Side-chain swaps in a minibinder against a YokE-like PH domain

The surface this binder covers combines a helical stretch rich in aromatic and other hydrophobic side chains, neighbouring strands and loops, and a segment near the N-terminus. It belongs to a YokE-like PH domain-containing protein from Alkalibacterium, and the sequence shown may be just one domain of it.

Target: MNNKINTLEQEEDTVKDILKELDITINNNYFRAEKGVRPALHKLFSYSMIYLGYIMKFYYLTFTNDQLILFEAPDSRDAVKENITRIKYEDIEEFTVEKKFIKYYIQFKYDNKQYYFYIDADGAYSFTGLNTSDTNFHSLKERNFMGLLNK

Starting binder, a helical chain of 76 residues: MTEEEKEYFVDMLADIFYYVRKGYPTWRRLYRKLYRRFRDESPEIRDVLEALREAARRGDLDALFKRIMELVRMVE

Computed backbone of the complex, before any changes:
């Protein structure tokens, strides 16, 4: 029996199962975003076969009461739990969210690495987002991303 | 095309490539919207968009990438 994920809906269902297995409360607190490099360099890389073929990846970001949970969008309903990154909010520096053109740019620093994520949470120009992610992103924005924007 | 339209165009093309590579049917909805919005920009863009659809339909990533790069160059 092959549990390959074939749709965005199946992908999100798998993510919800992962969150439940990790005992994480789902409370409009996760969304799907593209992981990238710095904004200027990201646009340049978007035009390359290397970027399109190997580097372009989507992640799920989950904001719990005390930590941010990151993992790459799963490829299979069975292939779960590897490469999950858990980051305590106290260890996150310079967390910012800014809209530029059609996407929100999310940036922060952790363990001397800079992270960049991009999401079209307004839905006007993207048909790859999930309604859940758009709703949840705006819900988190109203909560100042669990206080990260006020640090 | 405005700078906002160019960004939308290129982002949608990158997403189409991603979903064809993943095997998700999501690319079909993206293509339909992209085609309807930009098919009247020029006959050349329309022709390449149609060739792009055929490459995507077959899952031919090399042909798909070629068509994407043609379109990107046309809007620069």
């Amino acid at each position: 029996m092959n549990n390959k994920i074939n749709t965005l809906e199946q992908e999100e269902d798998t993510v919800k199962d992962i969150l439940k297995e990790l005992d994480i409360t789902i409370n409009n607190n996760y969304f799907r975003a593209e992981k990238g490099v710095r904004p200027a360099l990201h646009k340049l890389f978007s035009y390359s076969m290397i970027y399109l073929g190997y580097i372009m990846k989507f992640y799920y970001l989950t904001f719990t009461n005390d930590q941010l949970i990151l993992f790459e969008a799963p490829d299979s309903r069975d292939a779960v739990k590897e490469n999950i990154t858990r980051i305590k909010y106290e260890d996150i520096e310079e967390f910012t969210v800014e809209k530029k053109f059609i996407k929100y740019y999310i940036q922060f620093k952790y363990d001397n690495k800079q992270y960049y994520f991009y999401i079209d949470a307004d839905g006007a120009y993207s048909f790859t987002g999930l309604n859940t992610s758009d709703t949840n992103f705006h819900s988190l924005k109203e909560r100042n991303f669990m206080g990260l924007l006020n640090k | 095309m405005t700078e906002e339209e160019k960004e939308y165009f290129v982002d949608m093309l990158a997403d189409i490539f991603y979903y064809v590579r993943k095997g998700y049917p999501t690319w079909r909805r993206l293509y339909r919207k992209l085609y309807r919005r930009f098919r009247d920009e020029s006959p050349e863009i329309r022709d390449v968009l149609e060739a792009l659809r055929e490459a995507a339909r077959r899952g031919d990533l090399d042909a798909l990438f070629k068509r994407i790069m043609e379109l990107v160059r046309m809007v620069e």

Every structure and outcome here is a model's prediction, with no experiment behind it. All swaps are in the binder. Each design is built on and compared with the current lead, the best so far, which at first is the starting binder.

1. Q: Binder Glu7, in helix 1, rests against target Phe101. What follows from swapping glutamate 7 to aspartate?

A: The design ranks far worse, and the model cannot place it reliably on the target. The charge is unchanged, so the longer reach of glutamate probably matters.

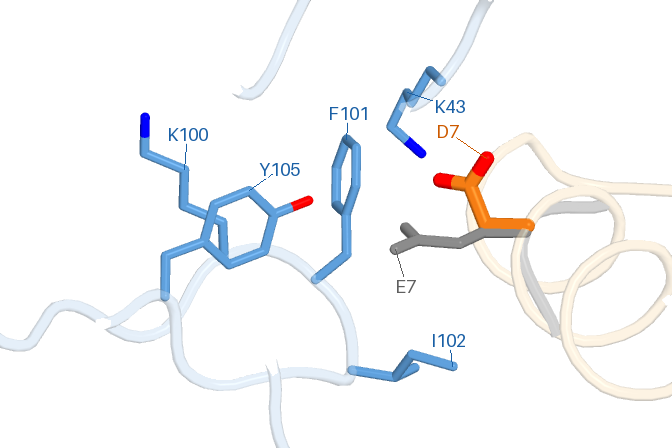
Glutamate 7 to aspartate, overlaid on the lead's pose near target Phe101 and Ile102, with the old side chain gray, the new one orange and target residues blue. Only one of the repeated predictions is pictured each time, with dashes for its possible hydrogen bonds; the text goes by what most predictions agree on, which may be fewer bonds.

2. Q: What about glutamate 4 to leucine, arginine 21 to leucine and valine 72 to leucine? Glu4 touches target Ile102, Arg21 meets target Gly53 and hydrogen-bonds to the Leu52 backbone, and Val72 touches target Tyr47.

A: This comes out far behind in the prediction, with no dependable binding mode. Leucine cannot supply Arg21's hydrogen bond, though any of the swaps could be responsible.

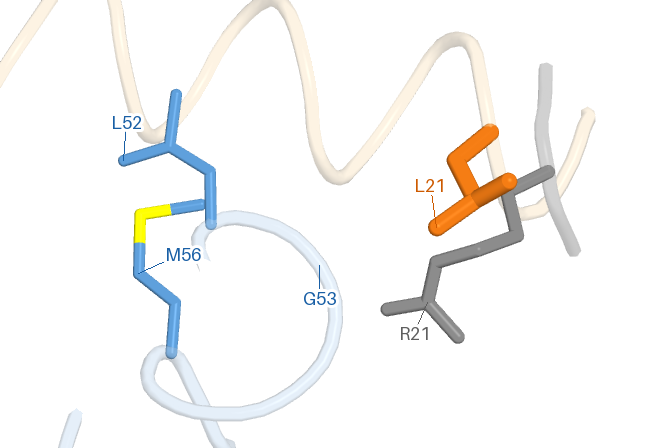
Arginine 21 to leucine beside target Leu52, Gly53 and Met56.

3. Q: Binder Phe65, in helix 4, lies on target Ser48, Met49 and Leu52. How does phenylalanine 65 to isoleucine fare?

A: It is predicted to be tolerated, ranking about level, and the lead stays. Ile65 touches target Ile50 instead, while binder Ala14 gains Met49 and binder Phe17 trades Met49 and Leu52 for Gly53. Gains and losses seem to cancel.

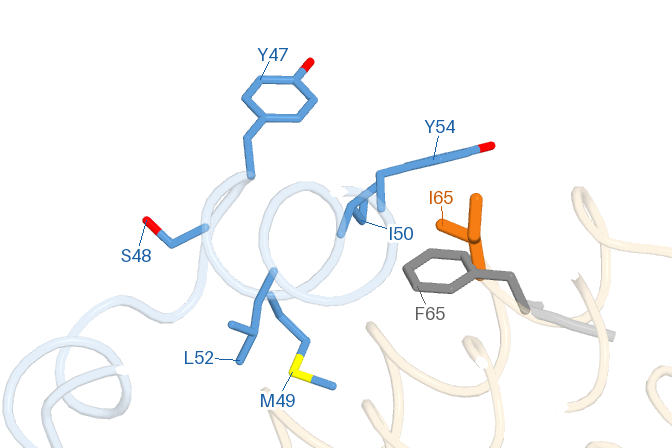
Phenylalanine 65 to isoleucine among target Ser48, Met49, Ile50 and Leu52.

4. Q: Binder Ala14, midway along helix 1, touches target Met56. What does alanine 14 to phenylalanine do?

A: The modelled interaction gets stronger, and this becomes the current lead. The ring packs against target Ser46, Tyr47 and Leu52, probably filling hydrophobic space that a methyl group leaves empty. Target Tyr47 loses binder Val10 and Val72 but gains a hydrogen bond from binder Glu76.

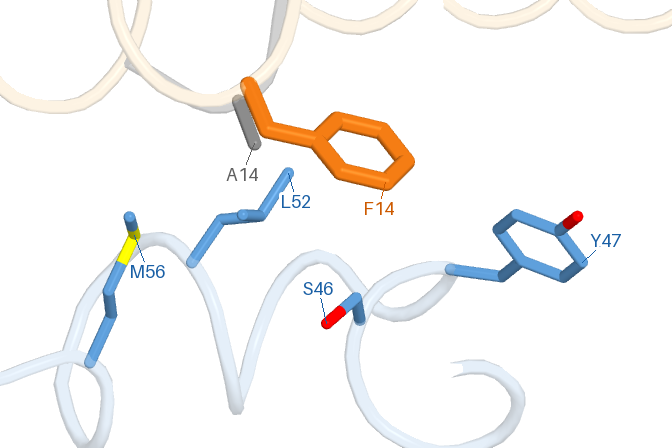
Alanine 14 to phenylalanine with target Ser46, Tyr47, Leu52 and Met56.

5. Q: Glu7 contacts target Phe101 and Ile102, Asp15 sits near the like-charged target Asp120, and Phe17 covers target Met49, Leu52 and Gly53. What happens with glutamate 7 to arginine, aspartate 15 to serine and phenylalanine 17 to leucine?

A: The design ranks worse. Ser15 touches target Met56, but Arg7 and Leu17 find no stable partners and the binder shifts. Lost packing may outweigh any relief from charge repulsion.

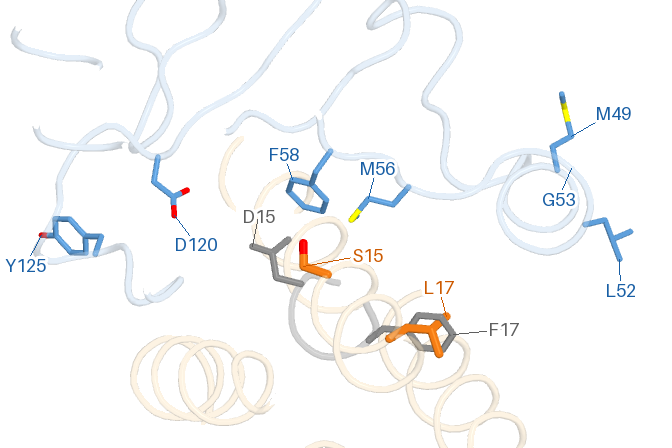
Aspartate 15 to serine and phenylalanine 17 to leucine near target Met49, Leu52, Met56 and Asp120.

6. Q: Asp11 touches target Ile102 and forms a salt bridge with Lys103, close to Asp120. Arg21 hydrogen-bonds to the target backbone at Leu52, Gly53 and Met56. What comes of aspartate 11 to serine with arginine 21 to lysine?

A: The ranking hardly moves, so the lead is retained. Ser11 touches target Phe127, and Lys21 keeps only the packing on Gly53. The lost polar bonds appear dispensable here, perhaps offset by removing an acid near target Asp120.

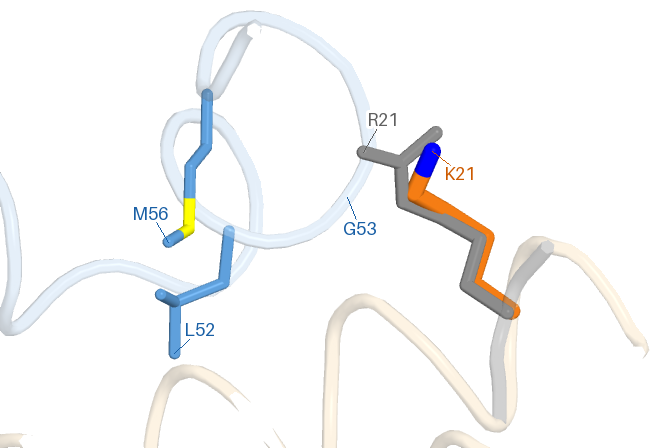
Arginine 21 to lysine beside target Leu52, Gly53 and Met56.

7. Q: Glu7 lies against target Phe101 and Ile102, while Thr26, in helix 2, grazes target Leu8 and Thr128. How do glutamate 7 to leucine and threonine 26 to tryptophan perform?

A: The pair is predicted to be very damaging, and the binder's placement becomes uncertain. Leucine may be a poor stand-in for glutamate, or tryptophan may be too bulky.

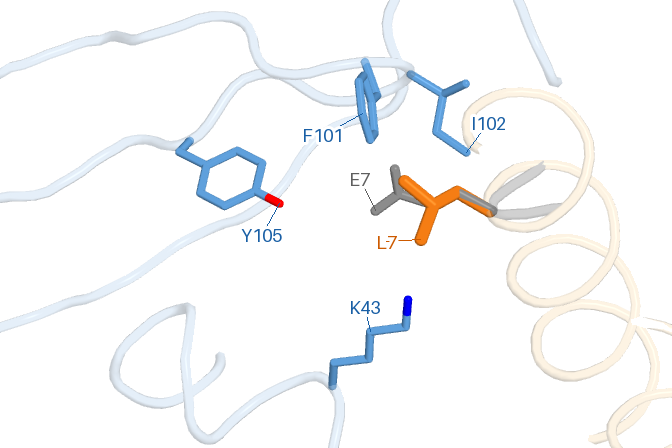
Glutamate 7 to leucine, overlaid on the lead's pose near target Phe101 and Ile102.

8. Q: Val10 brushes target Tyr47, Arg21 bonds to the target backbone around Gly53, and Glu76 hydrogen-bonds to Tyr47. What is the effect of valine 10 to phenylalanine, arginine 21 to glutamate and glutamate 76 to aspartate?

A: It ranks far worse, without a convincing complex. Backbone carbonyl oxygens suit a positive neighbour, so charge reversal at 21 is one plausible cause among the swaps.

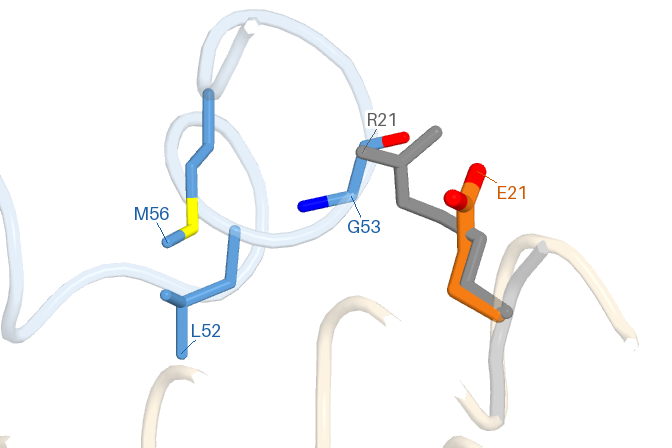
Arginine 21 to glutamate, overlaid on the lead's pose by target Leu52, Gly53 and Met56.

9. Q: Glu7 contacts target Phe101 and Ile102, loop residue Gly23 skims target Asn6, and Pro25 rests on target Thr7. What about glutamate 7 to aspartate, glycine 23 to glutamine and proline 25 to leucine?

A: The design comes out far behind, with no reliable docking predicted. Asp7 did the same alone in design 1, so little can be learned about the other swaps.

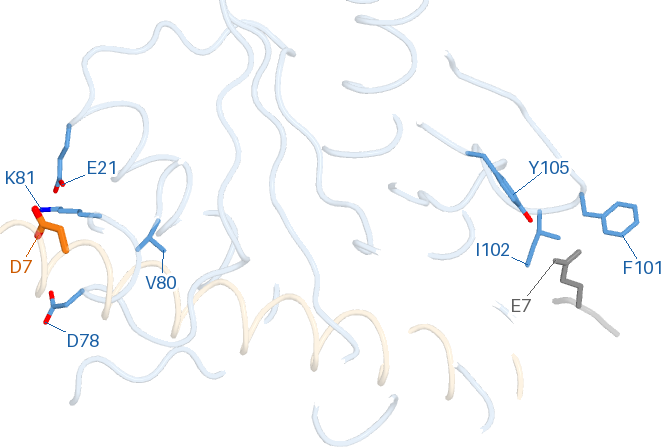
Glutamate 7 to aspartate, overlaid on the lead's pose near target Phe101, Ile102 and Tyr105.

10. Q: In helix 1, Glu7 meets target Phe101 and Ile102, Phe17 meets Met49, Leu52 and Gly53, and Tyr18 meets Met56 and Phe58. How do glutamate 7 to isoleucine, phenylalanine 17 to tryptophan and tyrosine 18 to methionine fare?

A: They are predicted to weaken binding. Met18 keeps its partners, but Trp17 loses target Leu52 and Ile7 only grazes target Tyr105. The binder moves and its Asp11 leaves target Lys103, suggesting that helix 1 sits less well.

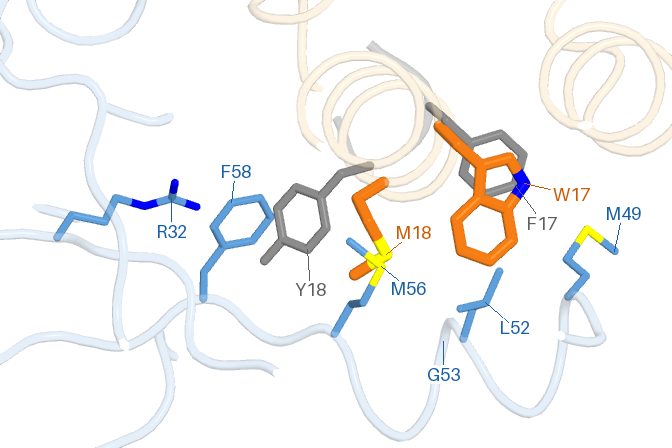
Phenylalanine 17 to tryptophan and tyrosine 18 to methionine near target Met49, Gly53, Met56 and Phe58.

11. Q: Binder Tyr8 packs against target Ile102. What does tyrosine 8 to glutamate do?

A: The modelled interaction gets weaker. Glu8 still reaches Ile102, but a charged chain probably covers this hydrophobic residue less well than a ring.

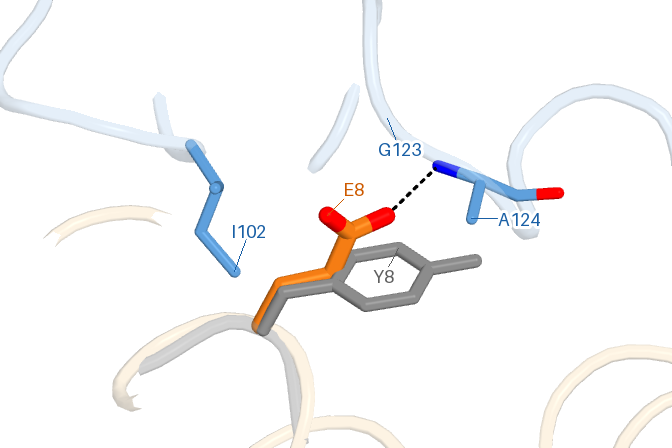
Tyrosine 8 to glutamate beside target Ile102, Gly123 and Ala124.

12. Q: Binder Phe65 spans target Ser48, Met49 and Leu52. What results from phenylalanine 65 to leucine?

A: The design ranks worse. Leu65 holds only Met49, and binder Arg21 and Glu76 lose hydrogen bonds to target Leu52 and Tyr47. Reduced coverage may be the cause. Isoleucine, tolerated in an earlier lead, found a new partner, which leucine does not.

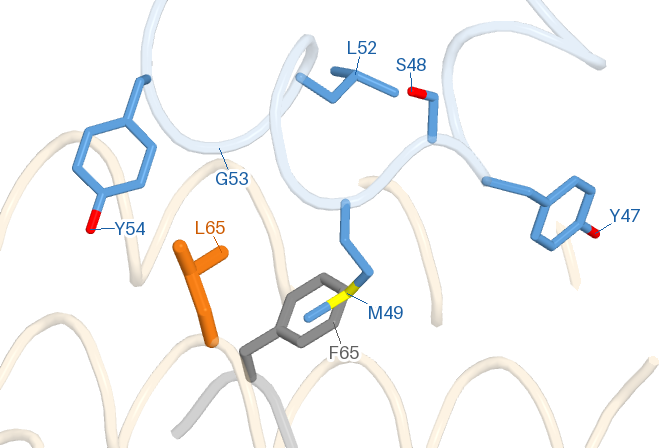
Phenylalanine 65 to leucine among target Ser48, Met49 and Leu52.

13. Q: Phe17 covers target Met49, Leu52 and Gly53, and Leu61, in helix 4, just reaches Met49. What follows from phenylalanine 17 to leucine with leucine 61 to phenylalanine?

A: This comes out behind in the prediction. Leu17 retains only Met49, and Phe61 adds no firm contact. The binder shifts, pulling its Glu7 off target Phe101 and Ile102. A ring at 61 apparently cannot replace one at 17.

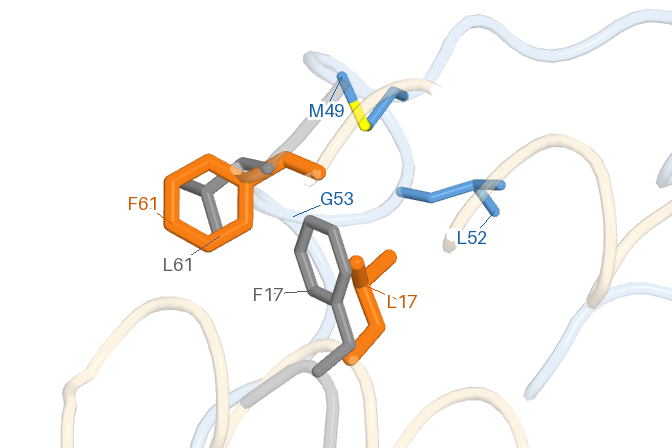
Phenylalanine 17 to leucine and leucine 61 to phenylalanine near target Met49, Leu52 and Gly53.

14. Q: Glu4 grazes target Phe101 and Ile102, and Asp15 lies near target Asp120. Loop residue Tyr24 lies along target Ile5 to Leu8 and hydrogen-bonds to target Glu11. What happens with glutamate 4 to arginine, aspartate 15 to tyrosine and tyrosine 24 to asparagine?

A: The combination is predicted to strengthen binding and becomes the current lead. Arg4 packs on target Ile102 and Tyr125 and forms a salt bridge with Asp122, despite nearby Lys99. Tyr15 covers target Met56, Phe58 and Phe127 and hydrogen-bonds to Lys103. Asn24 touches target Asn6, while the backbone of binder Lys22 and Gly23 bonds to target Lys4. Better charge matching and packing could both contribute, but the credit cannot be divided.

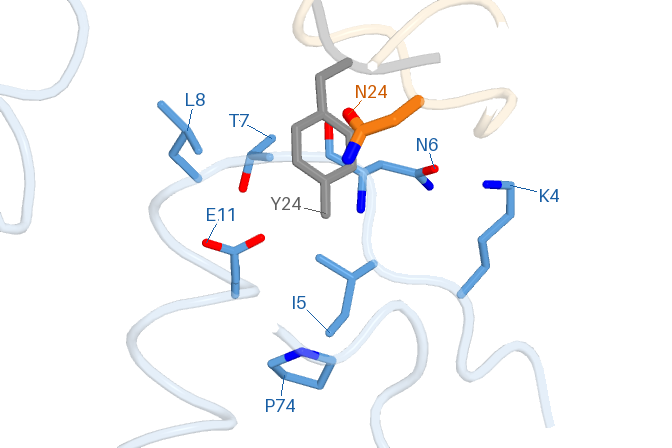
Tyrosine 24 to asparagine beside target Lys4, Ile5, Asn6, Thr7 and Leu8.

15. Q: Tyr15 contacts target Met56, Phe58, Lys103 and Phe127, whereas Ile68, in helix 4, has no lasting partner on the target. What about tyrosine 15 to valine with isoleucine 68 to alanine?

A: The design ranks better and takes over as the current lead. Val15 keeps only Phe127, Ala68 stays clear of the target, and binder Glu7 gains a hydrogen bond to the target Ile102 backbone. The contacts offer no clear explanation, though smaller side chains may let the helices settle.

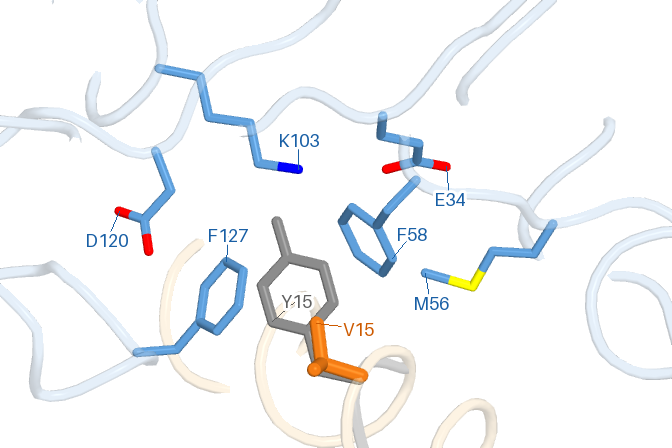
Tyrosine 15 to valine among target Met56, Phe58, Lys103 and Phe127.

16. Q: Tyr8 now packs against target Ile102, Tyr125 and Phe127, and Met12 also touches Phe127. How do tyrosine 8 to arginine and methionine 12 to leucine perform?

A: The modelled interaction gets much weaker. Arg8 keeps Ile102 and pairs with target Asp120 but loses the aromatic partners, while Leu12 scarcely reaches Phe127. A salt bridge seems poor compensation for that packing.

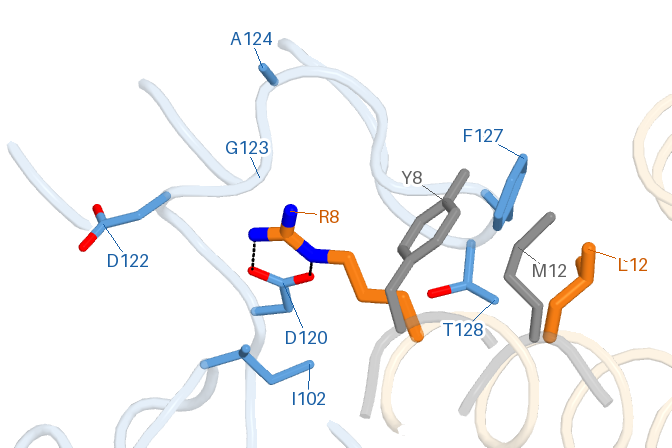
Tyrosine 8 to arginine and methionine 12 to leucine near target Ile102, Asp120 and Phe127.

17. Q: Asn24 touches target Asn6 and hydrogen-bonds to the Ile5 backbone, and Leu30, in helix 2, brushes target Phe127. What comes of asparagine 24 to histidine with leucine 30 to glutamine?

A: The pair comes out behind in the prediction. His24 keeps the hydrogen bond but loses Asn6, and Gln30 bonds to the Phe127 backbone. These small contact changes leave the drop largely unexplained.

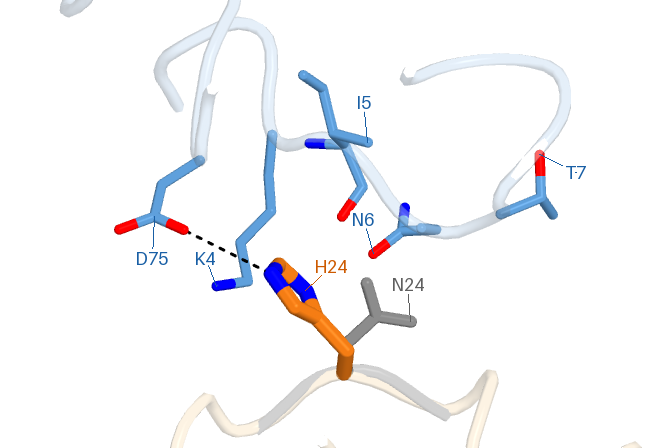
Asparagine 24 to histidine beside target Lys4, Ile5 and Asn6.

18. Q: Binder Val15 rests on target Phe127. What does valine 15 to aspartate do?

A: Restoring the starting residue is predicted to be very damaging. Asp15 loses Phe127 and only skims target Met56 and Phe58, while binder Tyr8 loses target Ile102. An acid is probably costly in these hydrophobic surroundings, especially near target Asp120.

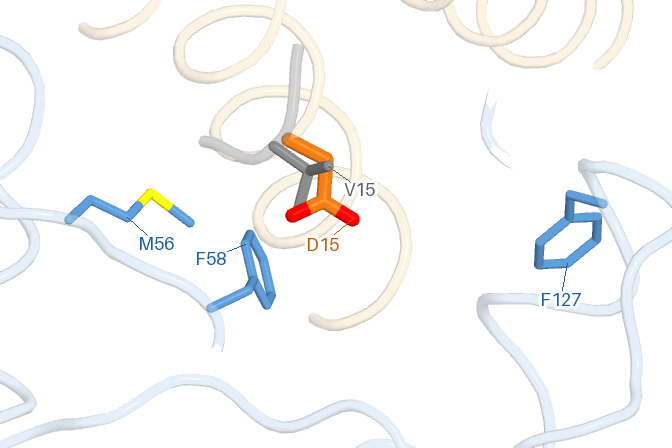
Valine 15 to aspartate with target Met56, Phe58 and Phe127.

19. Q: Phe17 and Phe65 share target Met49 and Leu52, with Phe65 also on Tyr47 and Ser48. Tyr19 touches target Leu8 and hydrogen-bonds to Arg32. What follows from phenylalanine 17 to arginine, tyrosine 19 to phenylalanine and phenylalanine 65 to tyrosine?

A: The design ranks far worse, and the model settles on no trustworthy arrangement. Adding a charge and a hydroxyl to a hydrophobic patch may hurt, as may removing Tyr19's hydrogen-bonding group.

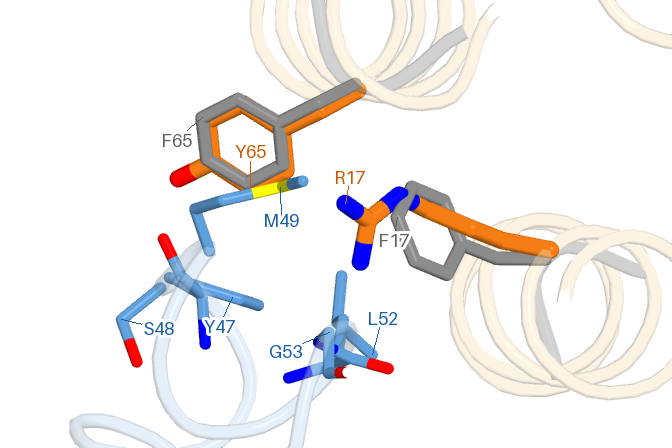
Phenylalanine 65 to tyrosine and phenylalanine 17 to arginine, overlaid on the lead's pose near target Tyr47, Met49 and Leu52.

Design 15 is the overall best, ranking far better than the start, with a confidently predicted interface. It carries glutamate 4 to arginine, alanine 14 to phenylalanine, aspartate 15 to valine, tyrosine 24 to asparagine and isoleucine 68 to alanine.

Final binder: MTEREKEYFVDMLFVIFYYVRKGNPTWRRLYRKLYRRFRDESPEIRDVLEALREAARRGDLDALFKRAMELVRMVE

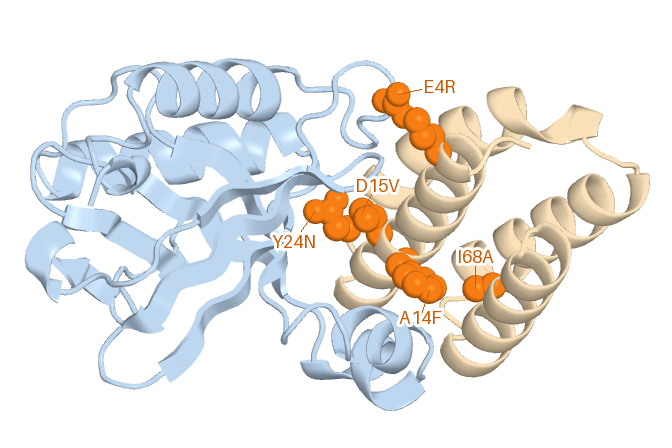
The whole final complex, with the target pale blue, the binder pale orange and side chains that differ from the start as orange spheres.

What does this target want from a binder? The predictions favor hydrophobic cover for its patch around Tyr47, Met49, Leu52 and Met56, supplied by binder Phe14, Phe17 and Phe65. The case for Phe14 is the clearest, because that swap was made alone. They also favor binder Tyr8 against target Ile102, Tyr125 and Phe127, and an uncharged, hydrophobic residue such as valine at binder position 15.

Among polar side chains, the predictions favor binder Glu7 beside target Phe101 and Ile102, and a positive residue at 21 near target Gly53. Binder Arg4 opposite target Asp122 and binder Asn24 along the target's N-terminal segment belong to the best design, although neither was introduced alone.

The swaps to avoid on predicted grounds are aspartate at binder positions 7 or 15, charged residues at 8, and leucine at 65. Every design that replaces Phe17 also ranks worse, though always with other swaps present.